User: The target is a nucleotide-binding domain containing protein from Pseudomonadota.

Target sequence: ATGLGAQAAPLGPAAGPVLVVAGSLSPVTARQIAACEHYVRQPLQVDRLRTDAAYAAQQAQLAAATLARGRNVLAHTDRPSGPVSAQDTAATARATGRLVSDIVQATGQAGRRLPRIGIAGGDTSSQATLALGLWGLGFRCVLAPGVTVSVARSDDPLTDGVELMLKGGQMGGDRLFDALATGGA

Starting minibinder: DDEDFELYIKIPKIKSEEELEKYKKLIEAEFKDFLKDNPEFQKLADEIQIFVQIVMNIMEDQLKQR

The two are predicted to dock like this:
């Protein structure tokens, strides 16, 4: 697709279910999670996501089942109650990024391709991009001030062409995740 | 089909700090050239810079994969 902020086609409503994964919460992202109306929320216990492979697999299958039924999913980590080491922060981002890939693959195995994915958190976005094996990104449009949508390029047909919102934690208004699903509002 | 997008960045494989700095400079130059060659996008420069920074972060995080 041709893409630009003043580009040939508006983003438009998603052509299928939308996955949002919020892996490293800012106060802005927390408000976006609380305000969204178009998603089934799936809270993730971050300690278990990082350390318990069976938990991670179970969460991926749960999200995939919801997505396969045509419902949008907002999977989000809990807020840590205290300081977290740099090593644990990095491990959480890697585990959360891997979860994105696992959900995509499980949803594909259930017969549905995700046309649009949002990821909130800079480290989580980077780790998800690496876990998905993306080798390129195209600029698609501006969804909101400071928030862009990209198009993924990969050798995997489940991810090539996916519209990606890779969002930093302080960007966007409260209704951003709903706007991702509808194509703007 | 990779050429369908007016602004497209291939994500380089990064194995060292030296490669990281090399590709950051190359991508910054491509961004500058893109805006110069496509002045209708100047009013989106901040958003395009955010897109470029996303790619920069992905490159940086490849070194953290180890």
């Amino acid at each position: 697709a041709t893409g630009l902020g003043a580009q040939a086609a508006p983003l438009g409503p998603a052509a299928g279910p939308v996955l949002v994964v919020a892996g490293s919460l800012s106060p802005v992202t927390a408000r976006q999670i609380a305000a969204c109306e178009h998603y089934v929320r799936q809270p993730l216990q971050v300690d278990r996501l990082r350390t318990d492979a069976a938990y991670a697999a179970q969460q991926a299958q749960l999200a995939a089942a919801t997505l396969a039924r045509g419902r949008n999913v907002l999977a989000h980590t809990d807020r840590p109650s205290g300081p977290v080491s740099a090593q644990d922060t990095a491990a959480t981002a890697r585990a959360t990024g891997r979860l994105v890939s696992d959900i995509v693959q499980a949803t594909g195995q259930a017969g549905r391709r995700l046309p649009r994915i949002g990821i909130a958190g800079g480290d989580t976005s980077s780790q998800a991009t690496l876990a998905l094996g993306l080798w390129g990104l195209g600029f698609r449009c501006v969804l909101a001030p400071g928030v862009t949508v990209s198009v993924a390029r990969s050798d995997d047909p489940l991810t090539d062409g996916v519209e990606l919102m890779l969002k930093g934690g302080q960007m966007g208004g409260d209704r951003l995740f709903d706007a991702l699903a509808t194509g703007g509002a | 089909d990779d050429e369908d997008f007016e602004l497209y960045i291939k994500i380089p494989k990064i194995k060292s700090e030296e490669e990281l700095e090399k590709y950051k400079k190359l991508i910054e130059a491509e961004f500058k050239d893109f805006l110069k060659d496509n002045p209708e996008f100047q009013k989106l420069a901040d958003e395009i810079q955010i897109f470029v920074q996303i790619v920069m972060n992905i490159m940086e995080d490849q070194l953290k994969q180890r």

Advisor: All structures and binding effects described here are computed predictions, not laboratory measurements.

User: What does I54N/Q62F/K64N do to the binder?

Advisor: Predicted affinity is far lower, so the starting design stays. Binder Ile54 rests against target Leu166, whereas Asn54 hydrogen-bonds to target Thr148 instead. Phe62 spreads over the target's Ser126, Thr129 and Leu130, while binder Ile58 loses Leu130. Position 64 has little contact either way. Giving up hydrophobic packing may cost more than the new contacts return.

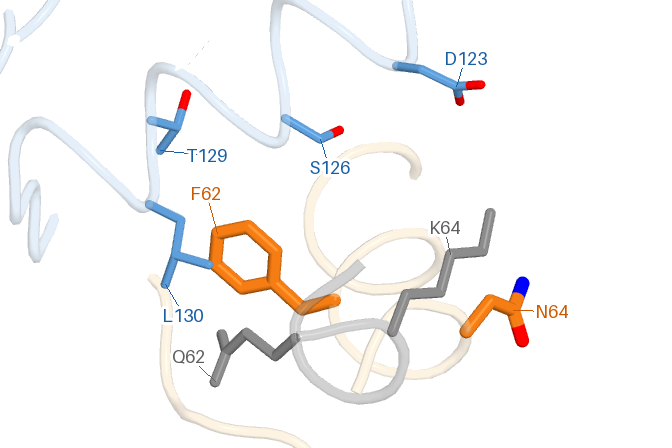
Q62F and K64N near target Asp123, Ser126, Thr129 and Leu130, with old side chains gray, new ones orange and target residues blue. Only one of the repeated predictions is pictured each time, with dashes for its possible hydrogen bonds; the text goes by what most predictions agree on, which may be fewer bonds.

User: What about I9W/I48F?

Advisor: It ranks far lower and is dropped. Binder residue 9, in the strand, keeps its backbone hydrogen bond to target Leu137, and helix residue 48 still lies against target Phe139. The contacts don't explain the loss, though the larger aromatic side chains may fit poorly.

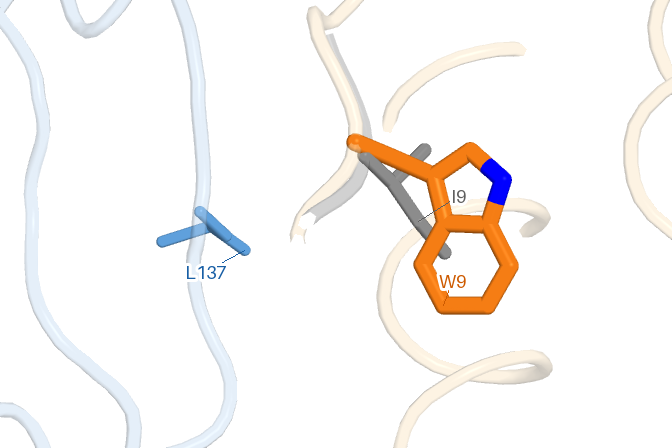
I9W beside target Leu137.

User: And F41L/E47D/I48P?

Advisor: The design ranks far below the start. Binder residue 41 loses target Leu4, residue 48 loses target Phe139, and the shorter Asp47 keeps target Val142 but not Thr148. Proline also lacks the amide hydrogen that a helix uses, so Pro48 is a plausible culprit.

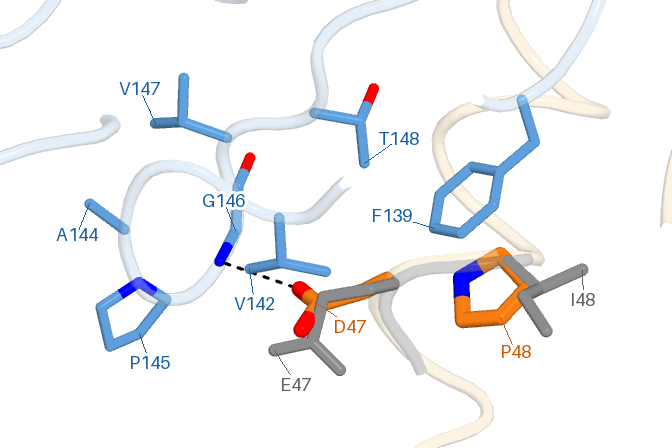
E47D and I48P with target Phe139, Val142 and Thr148.

User: How does D1Q/I9V/F41V fare?

Advisor: Predicted affinity is about the same, and the start remains the best design so far. Binder residue 1 has no lasting target contact in either form. Val9 preserves the backbone bond to target Leu137, and Val41 still reaches target Leu4. Valine, like isoleucine, is beta-branched and suits a strand, which may explain the tolerance at 9.

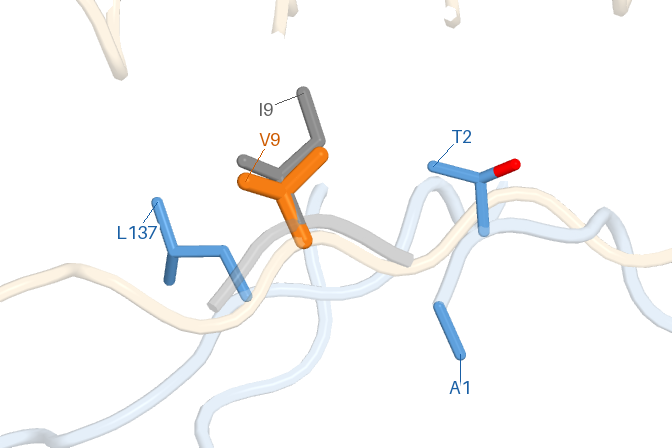
I9V with target Ala1, Thr2 and Leu137.

User: What happens with L7N/K10E/E47Y?

Advisor: This ranks much lower and is set aside. Binder Leu7 has both a backbone hydrogen bond and packing with target Phe139; Asn7 has neither and only grazes target Gly138. Residue 10 stays at the fringe of target Trp135 and Gly136, while Tyr47 keeps target Val142 and trades Thr148 for Pro145. The lost backbone pairing seems the likeliest cause.

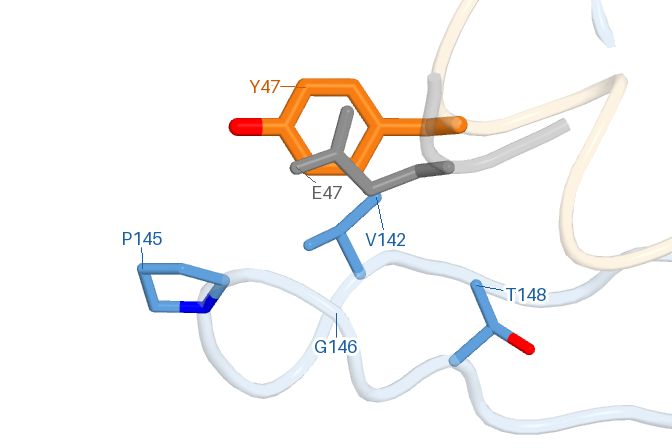
E47Y with target Val142, Pro145, Gly146 and Thr148.

User: What does Q62M/Q65N give?

Advisor: Predicted affinity is lower, so neither mutation is kept. Met62 contacts target Leu130 as Gln62 does. Binder Gln65 hydrogen-bonds to target Gln127 and leans on Leu130, but here the shorter Asn65 only brushes the target's Arg94 and Gln127. Binder Ile58 also loses Leu130, suggesting that this combination loosens the end of the helix from the target.

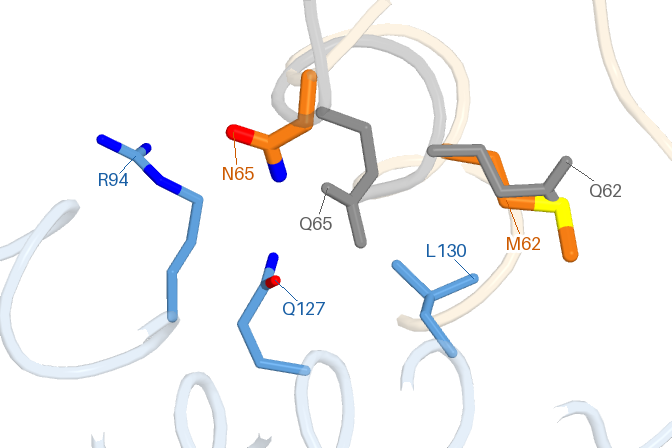
Q62M and Q65N with target Arg94, Gln127 and Leu130.

User: And L7M/I58N/Q62G?

Advisor: It ranks far lower, leaving the start in place. Met7 keeps the backbone bond to target Phe139 but not the packing. Binder Ile58 covers target Ser126, Thr129 and Leu130; Asn58 gives up Leu130 and hydrogen-bonds to Thr129 and the backbone of Ser125. Gly62 has no side chain to cover Leu130, and the binder shifts position. The polar bonds apparently cannot make up for the lost nonpolar contact.

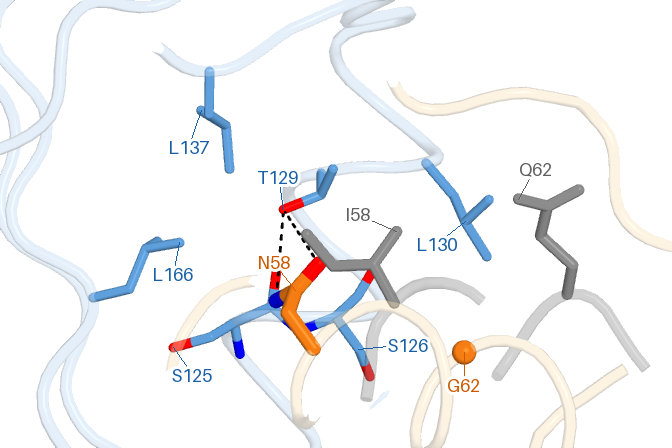
I58N and Q62G with target Ser125, Ser126, Thr129 and Leu130.

User: What about E6M/I58E?

Advisor: Predicted affinity is much lower, and the pair is discarded. Met6 reaches target Phe139, which Glu6 does not, but binder Leu7 loses its packing there. Glu58 retains only target Thr129, and binder Gln62 comes off target Leu130. A charge is probably costly on this partly hydrophobic patch.

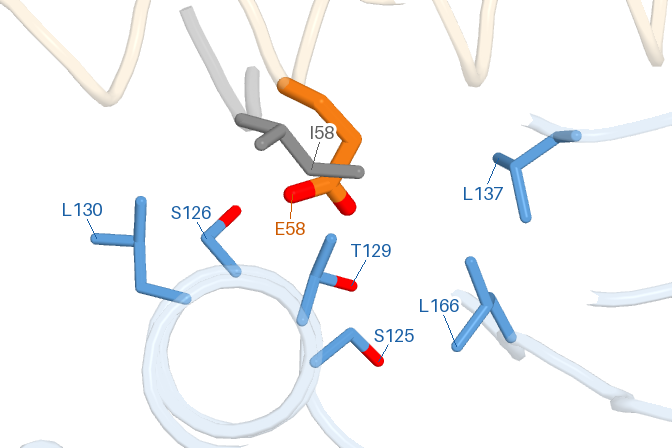
I58E with target Ser126, Thr129 and Leu130.

User: How does I9P/Q62E turn out?

Advisor: It ranks far below the start, and the binder cannot be placed reliably, so the new contacts are unknown. Binder Ile9 pairs with the backbone of target Leu137, and proline, unable to donate a backbone hydrogen bond, could disrupt that pairing. Replacing the Gln62 that lies on target Leu130 with a charged residue may also contribute.

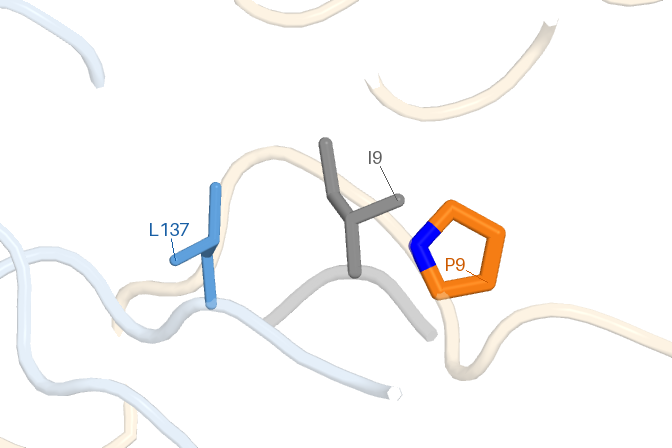
I9P beside target Leu137.

User: What does E6V/Y8E/Q65N do?

Advisor: Predicted affinity is higher, making this the best design so far. Val6 settles onto target Phe139, while binder Leu7 stops packing there. Binder Tyr8 lies across the target's Trp135, Gly136, Leu137 and Arg153; Glu8 covers less but forms a salt bridge with Arg153. Asn65 this time keeps the hydrogen bond to target Gln127, though not the Leu130 contact. The charge pairing and Val6 packing are plausible contributors, but this step cannot separate them.

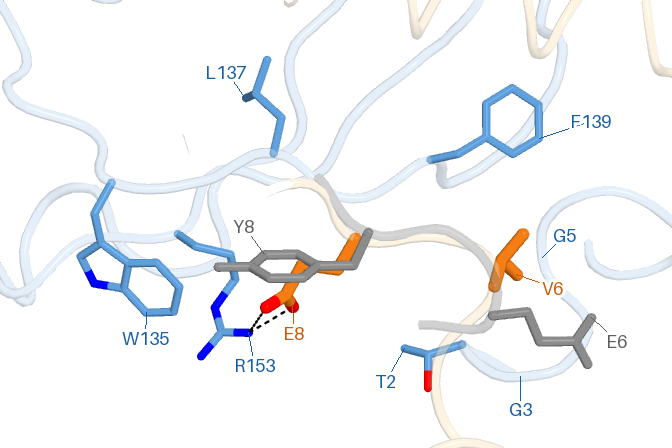
Y8E and E6V with target Trp135, Leu137, Phe139 and Arg153.

User: Building on that design, what about F5L/F51Y?

Advisor: It ranks far lower and is not kept. Binder residue 5 is peripheral before and after. Tyr51 keeps the contacts of Phe51 with target Leu137, Gly138, Phe139 and Ser150 and adds a hydrogen bond to the Leu137 backbone, but binder Ile11 loses its packing on Leu137. The extra hydroxyl may crowd a snug site.

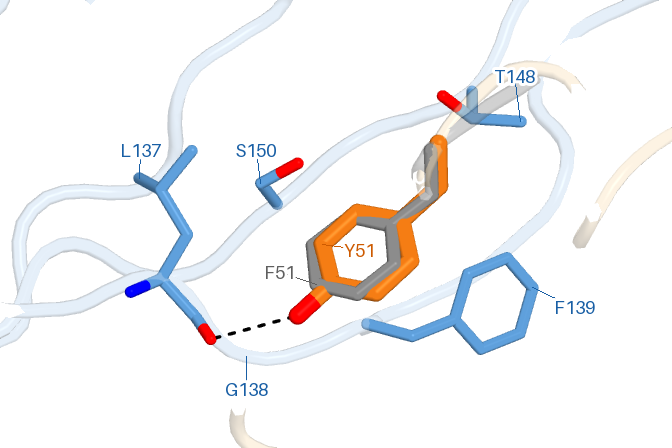
F51Y with target Leu137, Gly138, Phe139 and Ser150.

User: And I58V/D61A?

Advisor: This ranks higher and becomes the best design so far. Val58 preserves the contacts with target Ser126, Thr129 and Leu130, and binder Val55 gains target Leu137. Binder Asp61 hydrogen-bonds to target Ser126 but sits near the target's negative Asp123. Ala61 gives up that bond and removes the like charge. Relieving repulsion could explain the gain, although the smaller Val58 may also help.

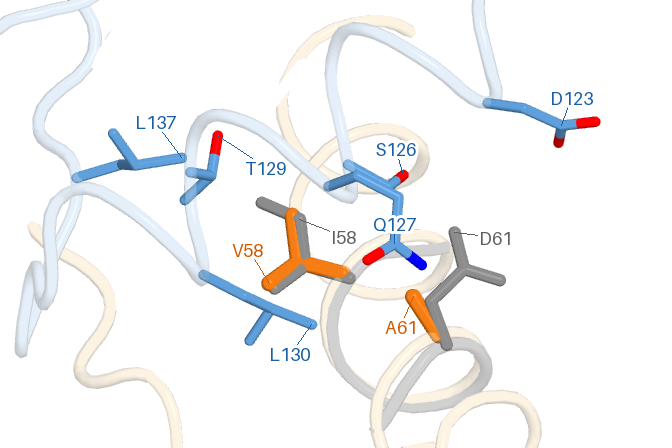
I58V and D61A with target Asp123, Ser126, Thr129 and Leu130.

User: From there, what does L44I/Q62M change?

Advisor: Predicted affinity is essentially unchanged, so neither mutation carries forward. Binder Leu44 only skims target Ala8 and Val142, whereas Ile44 meets target Phe139. Met62 takes over the contact of Gln62 with target Leu130. The added packing brings no evident benefit.

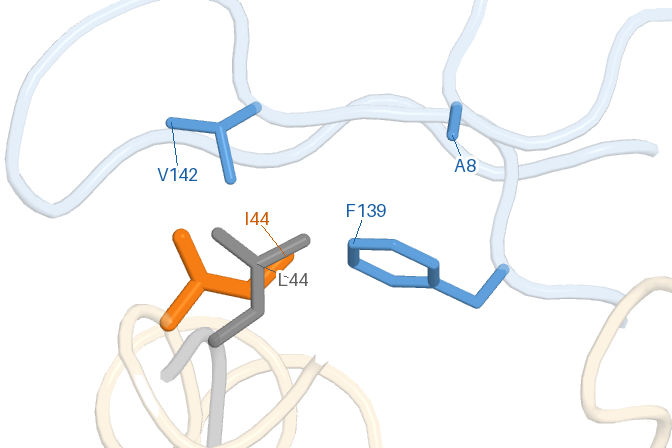
L44I with target Ala8, Phe139 and Val142.

User: What about K32D/E47D/Q62M?

Advisor: It ranks level with the best design so far, which stays. Binder residue 32 has no stable target contact with either charge, Asp47 keeps target Val142, and Met62 keeps target Leu130. This tolerance suggests that the earlier loss involving E47D came from its companion mutations.

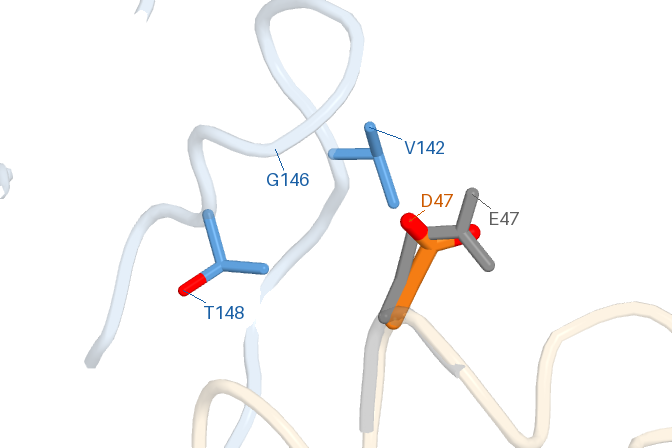
E47D with target Val142, Gly146 and Thr148.

User: How does F5N/E8D compare?

Advisor: The ranking holds about steady, and the pair is not adopted. Binder residue 5 loses its contact with target Gly3. Asp8 lacks the packing of Glu8 on target Trp135 and Arg153 but preserves the salt bridge to Arg153, so the charge seems to matter more than side-chain length.

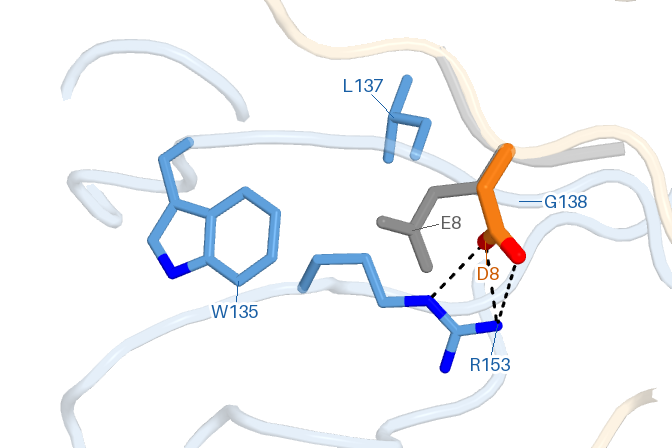
E8D with target Trp135 and Arg153.

User: And D4P/F5Y/V6P?

Advisor: Predicted affinity is similar, so nothing is kept. Binder residue 4 stays clear of the target. Tyr5 trades target Gly3 for Gly138 and Val151, while Pro6 only grazes Phe139, losing the packing of Val6 on the target's Gln7, Gly138 and Phe139. This loop appears to accept proline, though gains and losses may be cancelling.

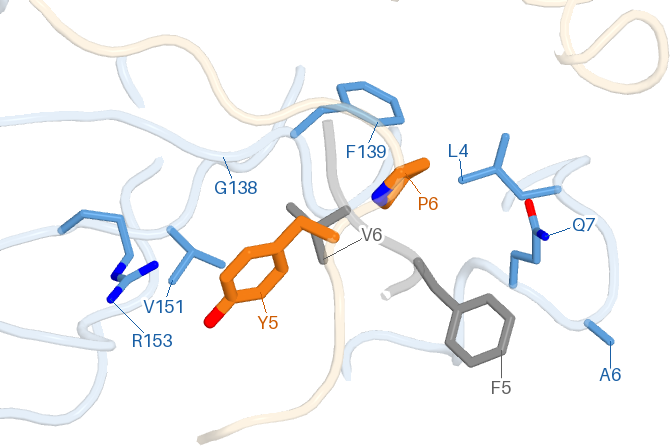
F5Y and V6P with target Gln7, Gly138, Phe139 and Val151.

User: What happens with F41Y/E47Y/K64H?

Advisor: It ranks about the same and is left behind. Binder residue 41 goes from marginal contact to resting on target Ala6. Tyr47 adds target Pro145 and Thr148 to Val142, and residue 64 loses a faint contact with target Asp123. Since tyrosine is tolerated here, the earlier loss involving E47Y more likely reflects L7N or K10E.

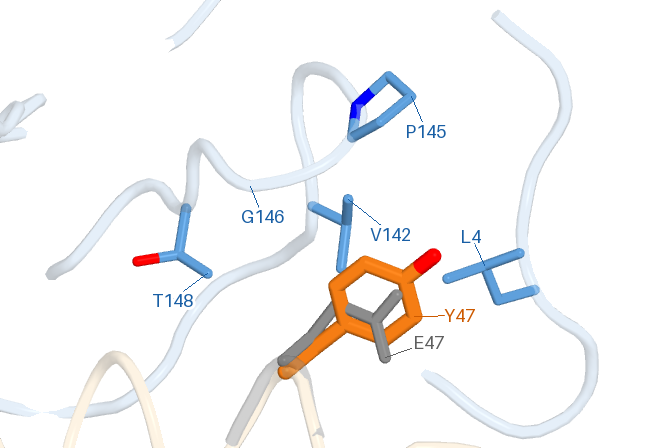
E47Y with target Val142, Pro145 and Thr148.

User: What does E3V/E40Q do?

Advisor: There is no clear change in predicted affinity, and the best design so far stands. Val3 gains a contact with target Val151, while binder residue 40 leaves target Leu4 and only brushes Gly5 and Ala6. Binder Phe5 picks up target Gly138 and Val151, and Val6 forms a backbone bond with target Phe139. These extra contacts yield no net gain.

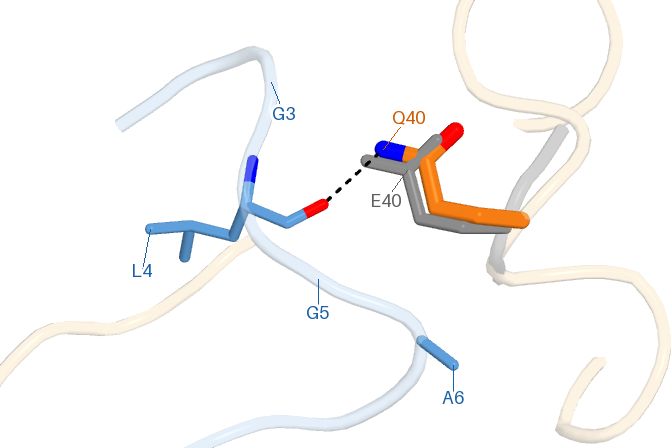
E40Q with target Gly3, Leu4, Gly5 and Ala6.

User: Which design is best overall?

Advisor: The one carrying E6V/Y8E/I58V/D61A/Q65N, which ranks higher than the start and has a confidently predicted interface.

Its sequence is: DDEDFVLEIKIPKIKSEEELEKYKKLIEAEFKDFLKDNPEFQKLADEIQIFVQIVMNVMEAQLKNR

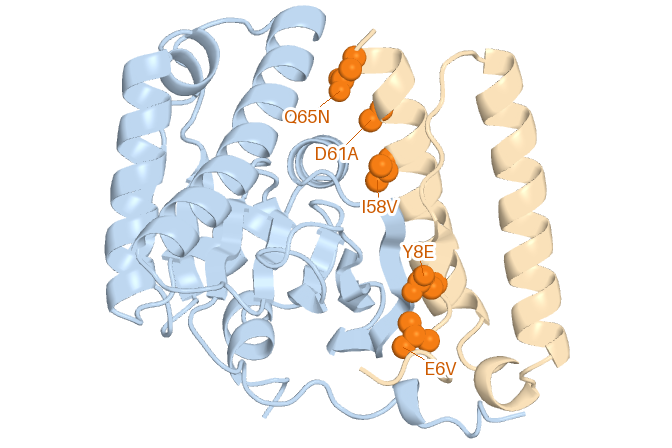
The final complex, with the target pale blue, the binder pale orange and side chains that differ from the start as orange spheres.

User: What does this target want from a binder?

Advisor: The predictions favor a strand paired with the target's strand edge, alongside a helix presenting nonpolar side chains. Most mutations come in groups, so preferences at single positions are inferences.

Binder residues 7, 9 and 11 make backbone hydrogen bonds to target Phe139, Leu137 and Trp135, respectively. The favored side chains are leucine at 7, isoleucine or valine at 9, and isoleucine at 11, with an acidic residue at 8 facing target Arg153.

Along the binder helix, the predictions favor Ile48 on target Phe139, Phe51 over target Leu137 to Phe139, Ile54 on target Leu166, and valine or isoleucine at 58 against target Thr129 and Leu130. A small neutral residue suits 61, glutamine or methionine at 62 covers Leu130, and an amide at 65 can bond to target Gln127. Binder positions 3 to 6, 41 and 47 are more forgiving.

The predictions argue against proline at 9 or 48, polar residues at 7, 54 or 58, added bulk at 9, 48 or 51, and negative charge beside target Asp123.